Student: The target is bacterial O-succinylbenzoate--CoA ligase: MATTGDMGYIDEDRYLYLVDRSSSLIITGGVNIYPQEIENELAVHEDIADVAIVGRAHDDLGKIPVAFVMLSDGVSEEGMAEQLTQWLGERIAKFKIPREFHFIDELPRTPTGKLVKRHLPDLEPVTG

The starting minibinder is: HLSRAQLLRITRRNARNAARRLPDITPDEAAALVDKYLADGRDLYDVLRFVEDNPGDFTPAERYALGRALHIGVRLQ

The predicted pose of the binder on its target:
């Protein structure tokens, strides 16, 4: 009999556990924004090696979505925020597009790839 | 929708990128792990669960690079 200890089974509850439907929800002006939706679109982009969407405090909106982006090797960040904004504009609602792109060398992740948000650079709240 | 070939290409790319900053695995070694574990059409979710459930089968660097790439790849399916 083939071993049953391989990786050959999936159930819906384990799949949902892996898909982040978590408390990372960003509420911008009363609109629900799920980081995973934006992250999934950006992960297909050839120039992006890694990405995380987080909420940044905003005096008027509560929180706004911002992106921390690790670019693929050899890719310049010049003009990239505008390019990614336009690229996402063809794929998600304009209100969900990250208001900021922060290009960094590395995203803080566990050995299995999960984001450690507390190790991201802190951003000061947006005034006004 | 991504084809299997596109999904594997992105998964290899992401494994290479994850390995770039690690001292104990090269990008080429990380891409080879992707090929090894996703041979024969294995499901990315199943491989990711195997990596998470069997930390002793991998060095820390291997576990990080393969796990990171698979985590992204599962979400793209």
């Amino acid at each position: 009999m083939a071993t049953t200890g391989d990786m050959g089974y999936i159930d819906e509850d384990r799949y949902l556990y892996l898909v982040d439907r978590s408390s990372s929800l960003i509420i911008t002006g009363g609109v629900n924004i799920y980081p995973q939706e934006i992250e999934n679109e950006l992960a297909v982009h050839e120039d992006i090696a890694d990405v995380a969407i987080v909420g940044r405090a905003h005096d008027d909106l509560g929180k706004i979505p911002v992106a921390f982006v690790m670019l693929s090797d050899g890719v310049s960040e010049e003009g990239m925020a505008e390019q990614l904004t336009q690229w996402l504009g063809e794929r998600i609602a304009k209100f969900k597009i990250p208001r900021e792109f922060h290009f960094i060398d590395e995203l803080p992740r566990t050995p299995t790839g999960k984001l450690v948000k507390r190790h991201l650079p802190d951003l000061e709240p947006v005034t006004g | 929708h991504l084809s299997r070939a596109q999904l594997l290409r992105i998964t290899r790319r992401n494994a290479r990128n994850a390995a770039r900053r690690l001292p104990d695995i090269t990008p080429d070694e990380a891409a080879a792990l992707v090929d090894k574990y996703l041979a024969d059409g294995r499901d990315l979710y199943d491989v990711l669960r195997f990596v998470e459930d069997n930390p002793g089968d991998f060095t820390p660097a291997e576990r990080y690079a393969l796990g990171r790439a698979l985590h992204i790849g599962v979400r793209l399916q």

All structures and binding effects here are predicted, not measured.

Does E to M at position 52 improve binding over the starting design?

Tutor: No, predicted binding declines. This substitution removes a negative charge from helix 3, but neither version docks reliably, so contacts cannot explain the result. The starting design remains the parent.

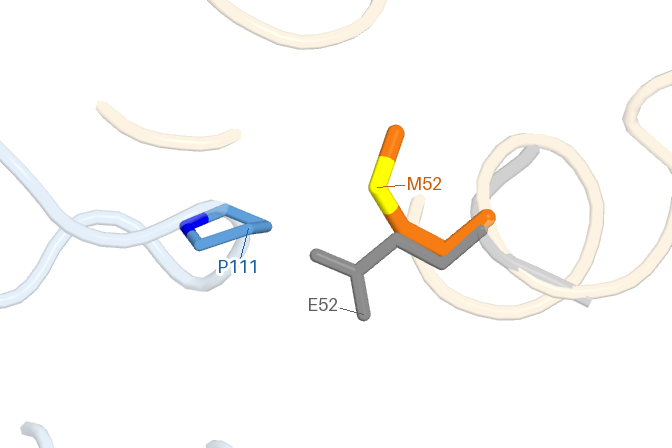
E to M at position 52 near target P111, with the old side chain gray, the new one orange and the target blue. Each close-up shows one of several predicted models, with close polar atoms joined by dashes; some don't hold up in repeat predictions, and the text doesn't count them.

Student: Would I regret ordering D to E at position 46?

Tutor: Not really; predicted binding is about the same. This helix 3 side chain lengthens and keeps its charge, and the binder's placement stays uncertain. The parent keeps D46.

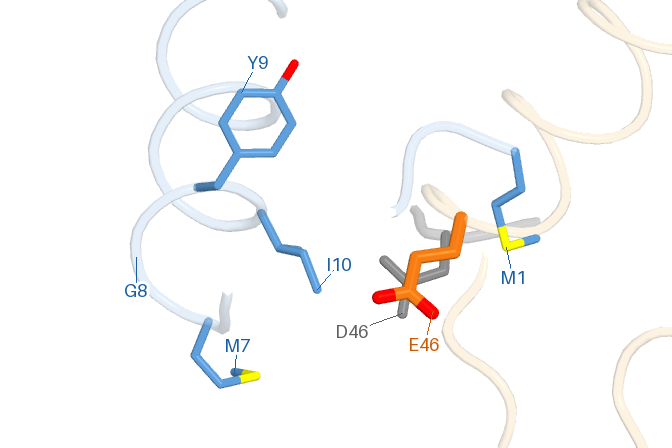
D to E at position 46, with target M1, M7, Y9 and I10.

Student: Should I expect R to V at position 49 to leave binding intact, or change it?

Tutor: Expect a change for the worse. Valine generally suits helices poorly and might weaken helix 3, though there is no dependable complex to inspect.

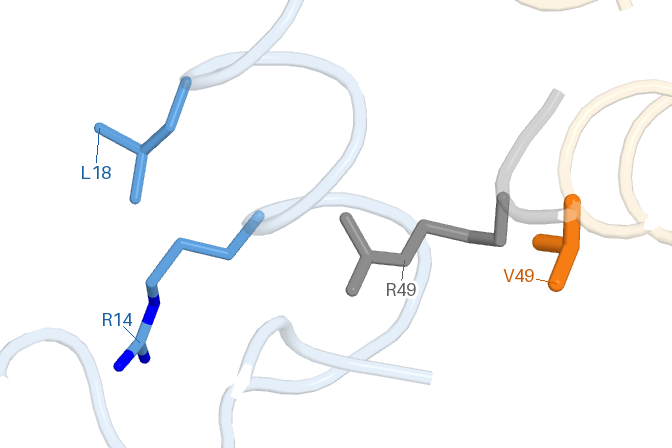
R to V at position 49, with target R14 and L18.

Student: Compared with the parent, does G to A at position 73 improve binding?

Tutor: Yes, predicted binding improves greatly, and the binder now docks convincingly. Its A73 makes no lasting target contact, so the benefit is probably indirect: replacing flexible glycine may steady helix 4. This becomes the parent.

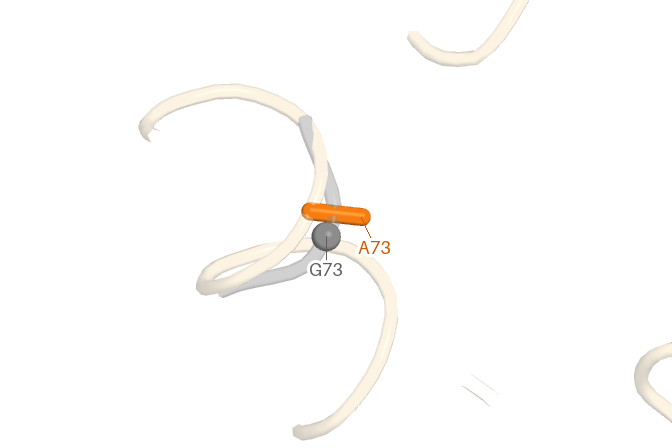
G to A at position 73, with no target residue close enough to show.

Student: Is R to N at position 13 something I'd regret?

Tutor: Probably; predicted binding gets far worse. From helix 1, arginine hydrogen-bonds to the backbone of target A43 and V44. Asparagine holds no stable contact, presumably because it is too short.

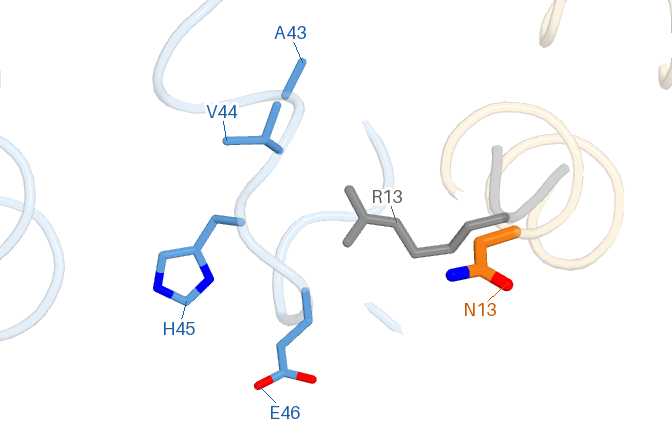
R to N at position 13, with target A43, V44, H45 and E46.

Student: Would R to Y at position 13 preserve binding or change it?

Tutor: The prediction is a large change for the worse. Tyrosine trades those backbone bonds for packing against target Y17 and N40, and the binder shifts. Its R21 finds new backbone partners but leaves target M70, while binder I10 and N17 lose their packing on target V44 and A49.

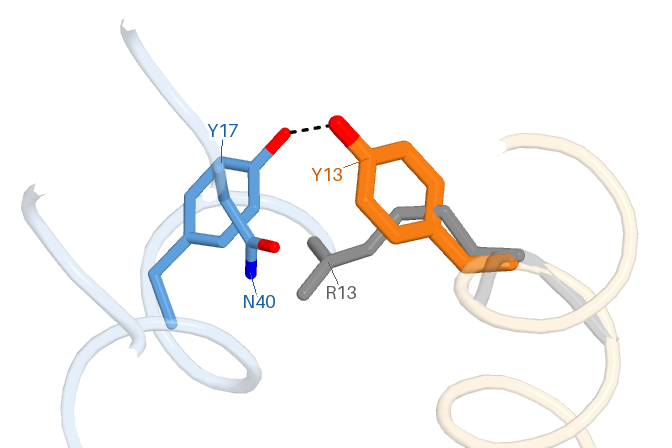
R to Y at position 13, with target Y17 and N40.

Student: Does Y to R at position 45 improve on the parent?

Tutor: No, modelled binding is on a par. The helix 3 tyrosine rests against target R14 and Y17, whereas arginine finds no steady partner. Salt bridges to target D11 and R14 also disappear, perhaps offset by a new hydrogen bond from binder R75 to target N40. The parent keeps Y45.

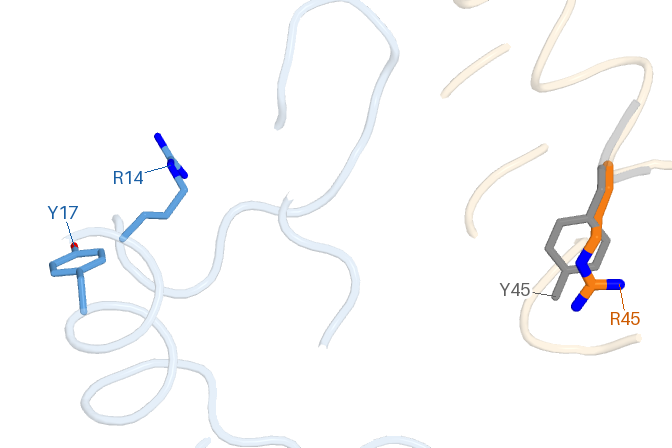
Y to R at position 45, with target R14 and Y17.

Student: Would I regret R to F at position 21?

Tutor: Probably; computed binding falls sharply. Both side chains reach from helix 1 to target M70, but only arginine forms salt bridges with target D73 and D105 and bonds to the latter's backbone. Packing alone seems insufficient beside this acidic patch.

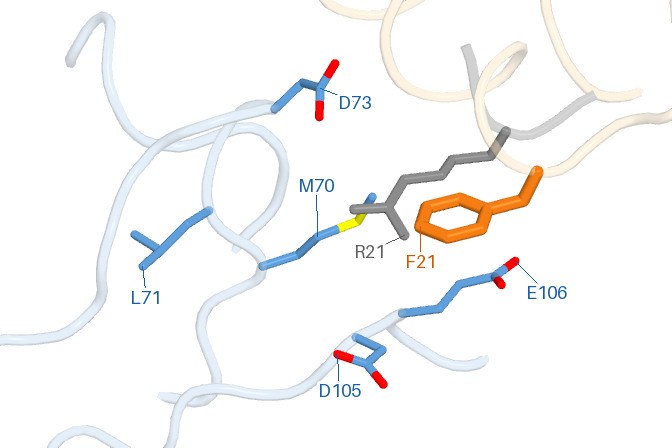
R to F at position 21, with target M70, D73, D105 and E106.

Student: Should R to W at position 68 leave binding intact, or change it?

Tutor: Change it for the better, the predictions say. The helix 4 arginine pairs with target D50 and bonds to the backbone of target A49, but sits near the target's positive R109. Tryptophan packs against target D50, M70 and R109, plausibly relieving repulsion while covering more surface. Binder R21 and D46 also gain salt bridges to target E106 and R14, respectively. This step gives the new parent, carrying W68 and A73.

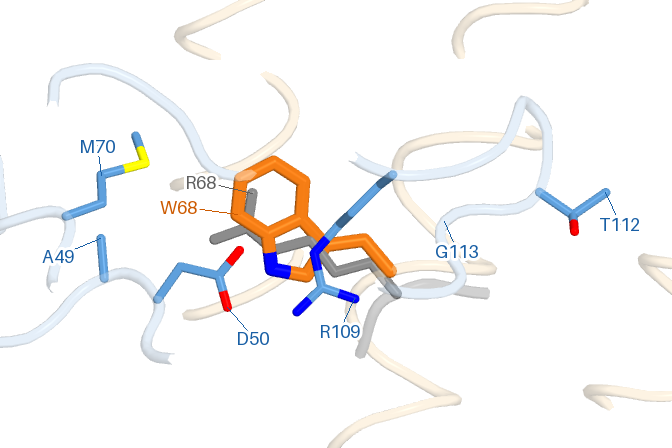
R to W at position 68, with target A49, D50, M70 and R109.

Student: Does L to S at position 76 improve on that parent?

Tutor: No, predicted binding declines. Leucine, at the end of helix 4, lies against target N40 and A43. Serine hydrogen-bonds to that N40 instead, which apparently does not repay the lost packing.

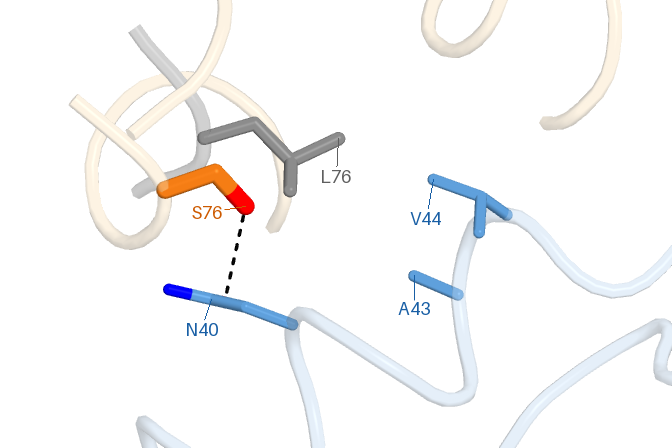
L to S at position 76, with target N40, A43 and V44.

Student: Would I regret ordering G to N at position 67?

Tutor: Probably; modelled binding is far worse. This helix 4 glycine just grazes target T112 and G113. Asparagine bonds to the backbone of T112, but despite some gains elsewhere, binder R21, D46 and E52 lose contacts with target D105, R14 and T112. The added bulk may disturb a close fit.

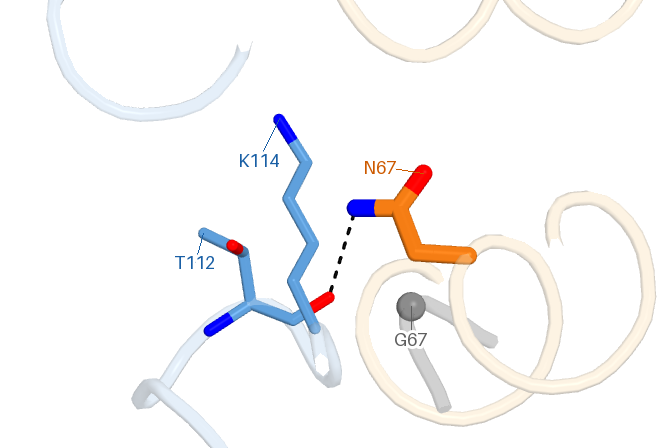
G to N at position 67, with target T112 and K114.

Student: Will R to S at position 63 leave binding intact, or change it?

Tutor: It is predicted to stay intact. Arginine in helix 4 leans on target T112, while serine only brushes target P111 and T112, suggesting that this packing contributes little. The parent keeps R63.

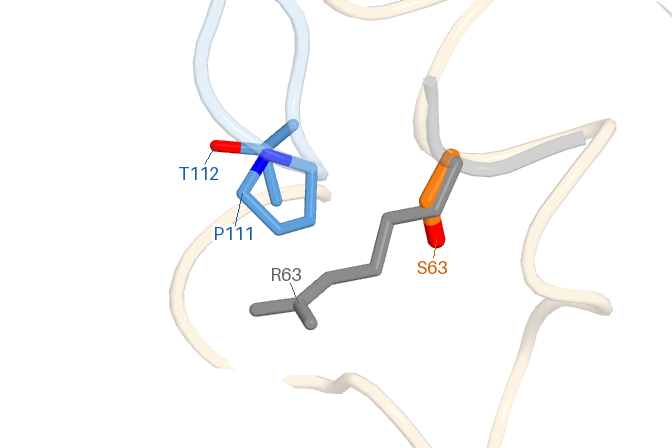
R to S at position 63, with target P111 and T112.

Student: Does L to F at position 48 improve binding?

Tutor: No, computed binding declines steeply. Either helix 3 residue touches target Y17, and binder Y64 loses its contact with target R109. That hardly explains so large a drop, though the rigid ring may fit poorly.

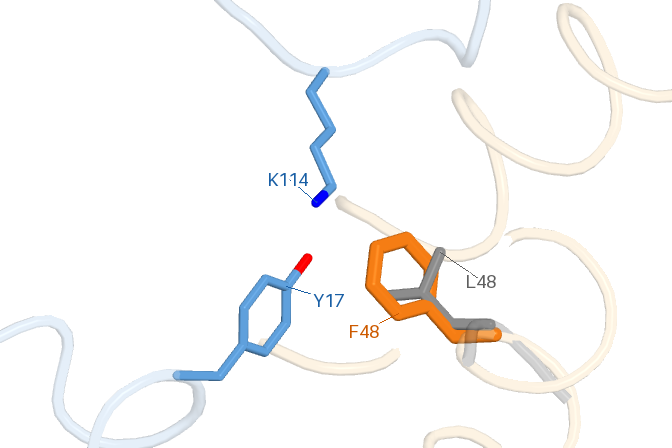
L to F at position 48, with target Y17 and K114.

Student: Is Y to W at position 64 a substitution I'd regret?

Tutor: Probably; predicted binding gets worse. Tyrosine extends from helix 4 across target loop residues R109, T110, P111 and G113. Tryptophan gains a backbone hydrogen bond to T110 but packs only against P111, so the broader fit seems more valuable.

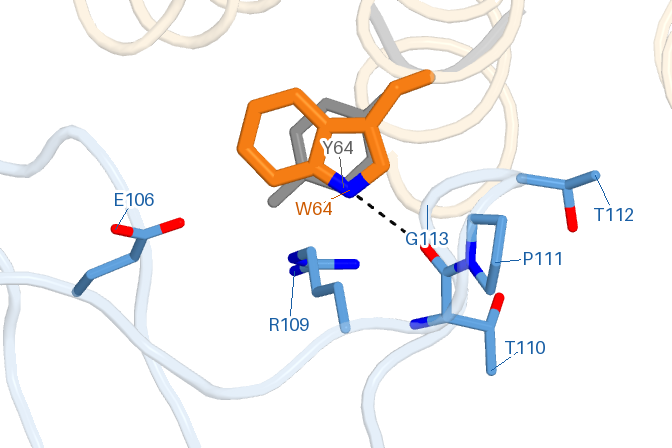
Y to W at position 64, with target R109 through G113.

Student: With W68 in the parent, should R to Y at position 13 preserve binding or change it?

Tutor: Expect it to become far worse. Arginine's bond to the backbone of target A43 is lost, and the binder no longer settles into a reliable position. Together with the earlier steps, this suggests that binder R13 anchors helix 1.

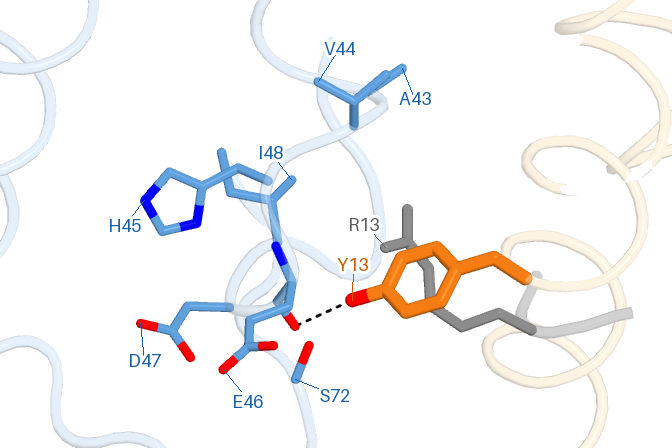
R to Y at position 13, with target A43 through I48.

Student: Does E to H at position 52 improve on the parent?

Tutor: No, predicted binding drops greatly. Glutamate rests against target T112, whereas histidine only skims target I10. Binder Y45, R49 and H71 also lose contacts with target R14, D11 and Y17, suggesting a disturbance that spreads beyond helix 3. The parent stands.

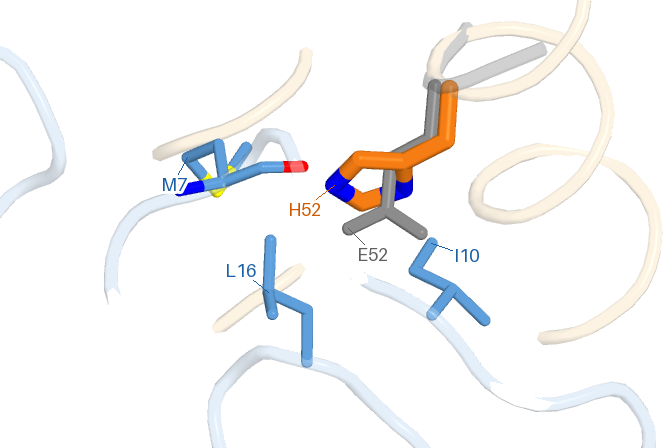
E to H at position 52, with target M7, I10 and L16.

Student: Which design comes out best overall?

Tutor: The one combining G to A at position 73 with R to W at position 68. It has a confidently modelled interface and is predicted to bind far better than the start: HLSRAQLLRITRRNARNAARRLPDITPDEAAALVDKYLADGRDLYDVLRFVEDNPGDFTPAERYALGWALHIAVRLQ

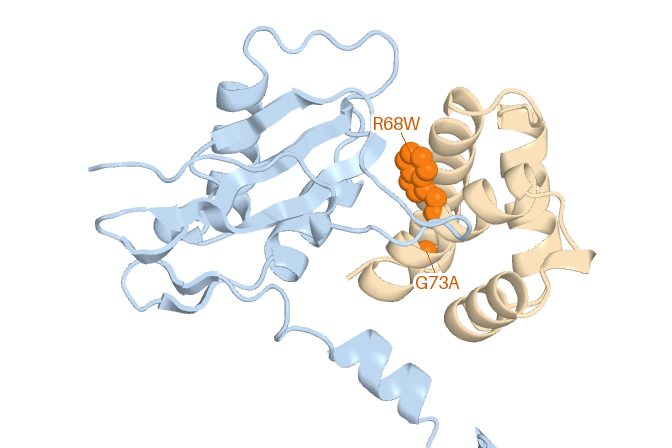
The final complex, with the target pale blue, the binder pale orange and the changed side chains, W68 and A73, as orange spheres.

Student: What does this target want from a binder?

Tutor: In helix 1, the predictions favor arginine at position 13, reaching the target backbone at A43, and at position 21, facing the acidic patch around target D105 and E106. In helix 3, they favor leucine at 48 against target Y17 and glutamate at 52 beside target T112.

In helix 4, they favor tyrosine at 64 along the target's R109 loop, tiny glycine at 67, tryptophan at 68 over target D50, M70 and R109, and leucine at 76 against target N40 and A43. Alanine at 73 appears to support this helix without gripping the target itself.

Binder positions 45 and 63 tolerate the substitutions tried. The predictions argue against replacing the arginines at 13 and 21, adding bulk at 48, 64 or 67, putting methionine or histidine at 52, and giving up broad packing for a hydrogen bond.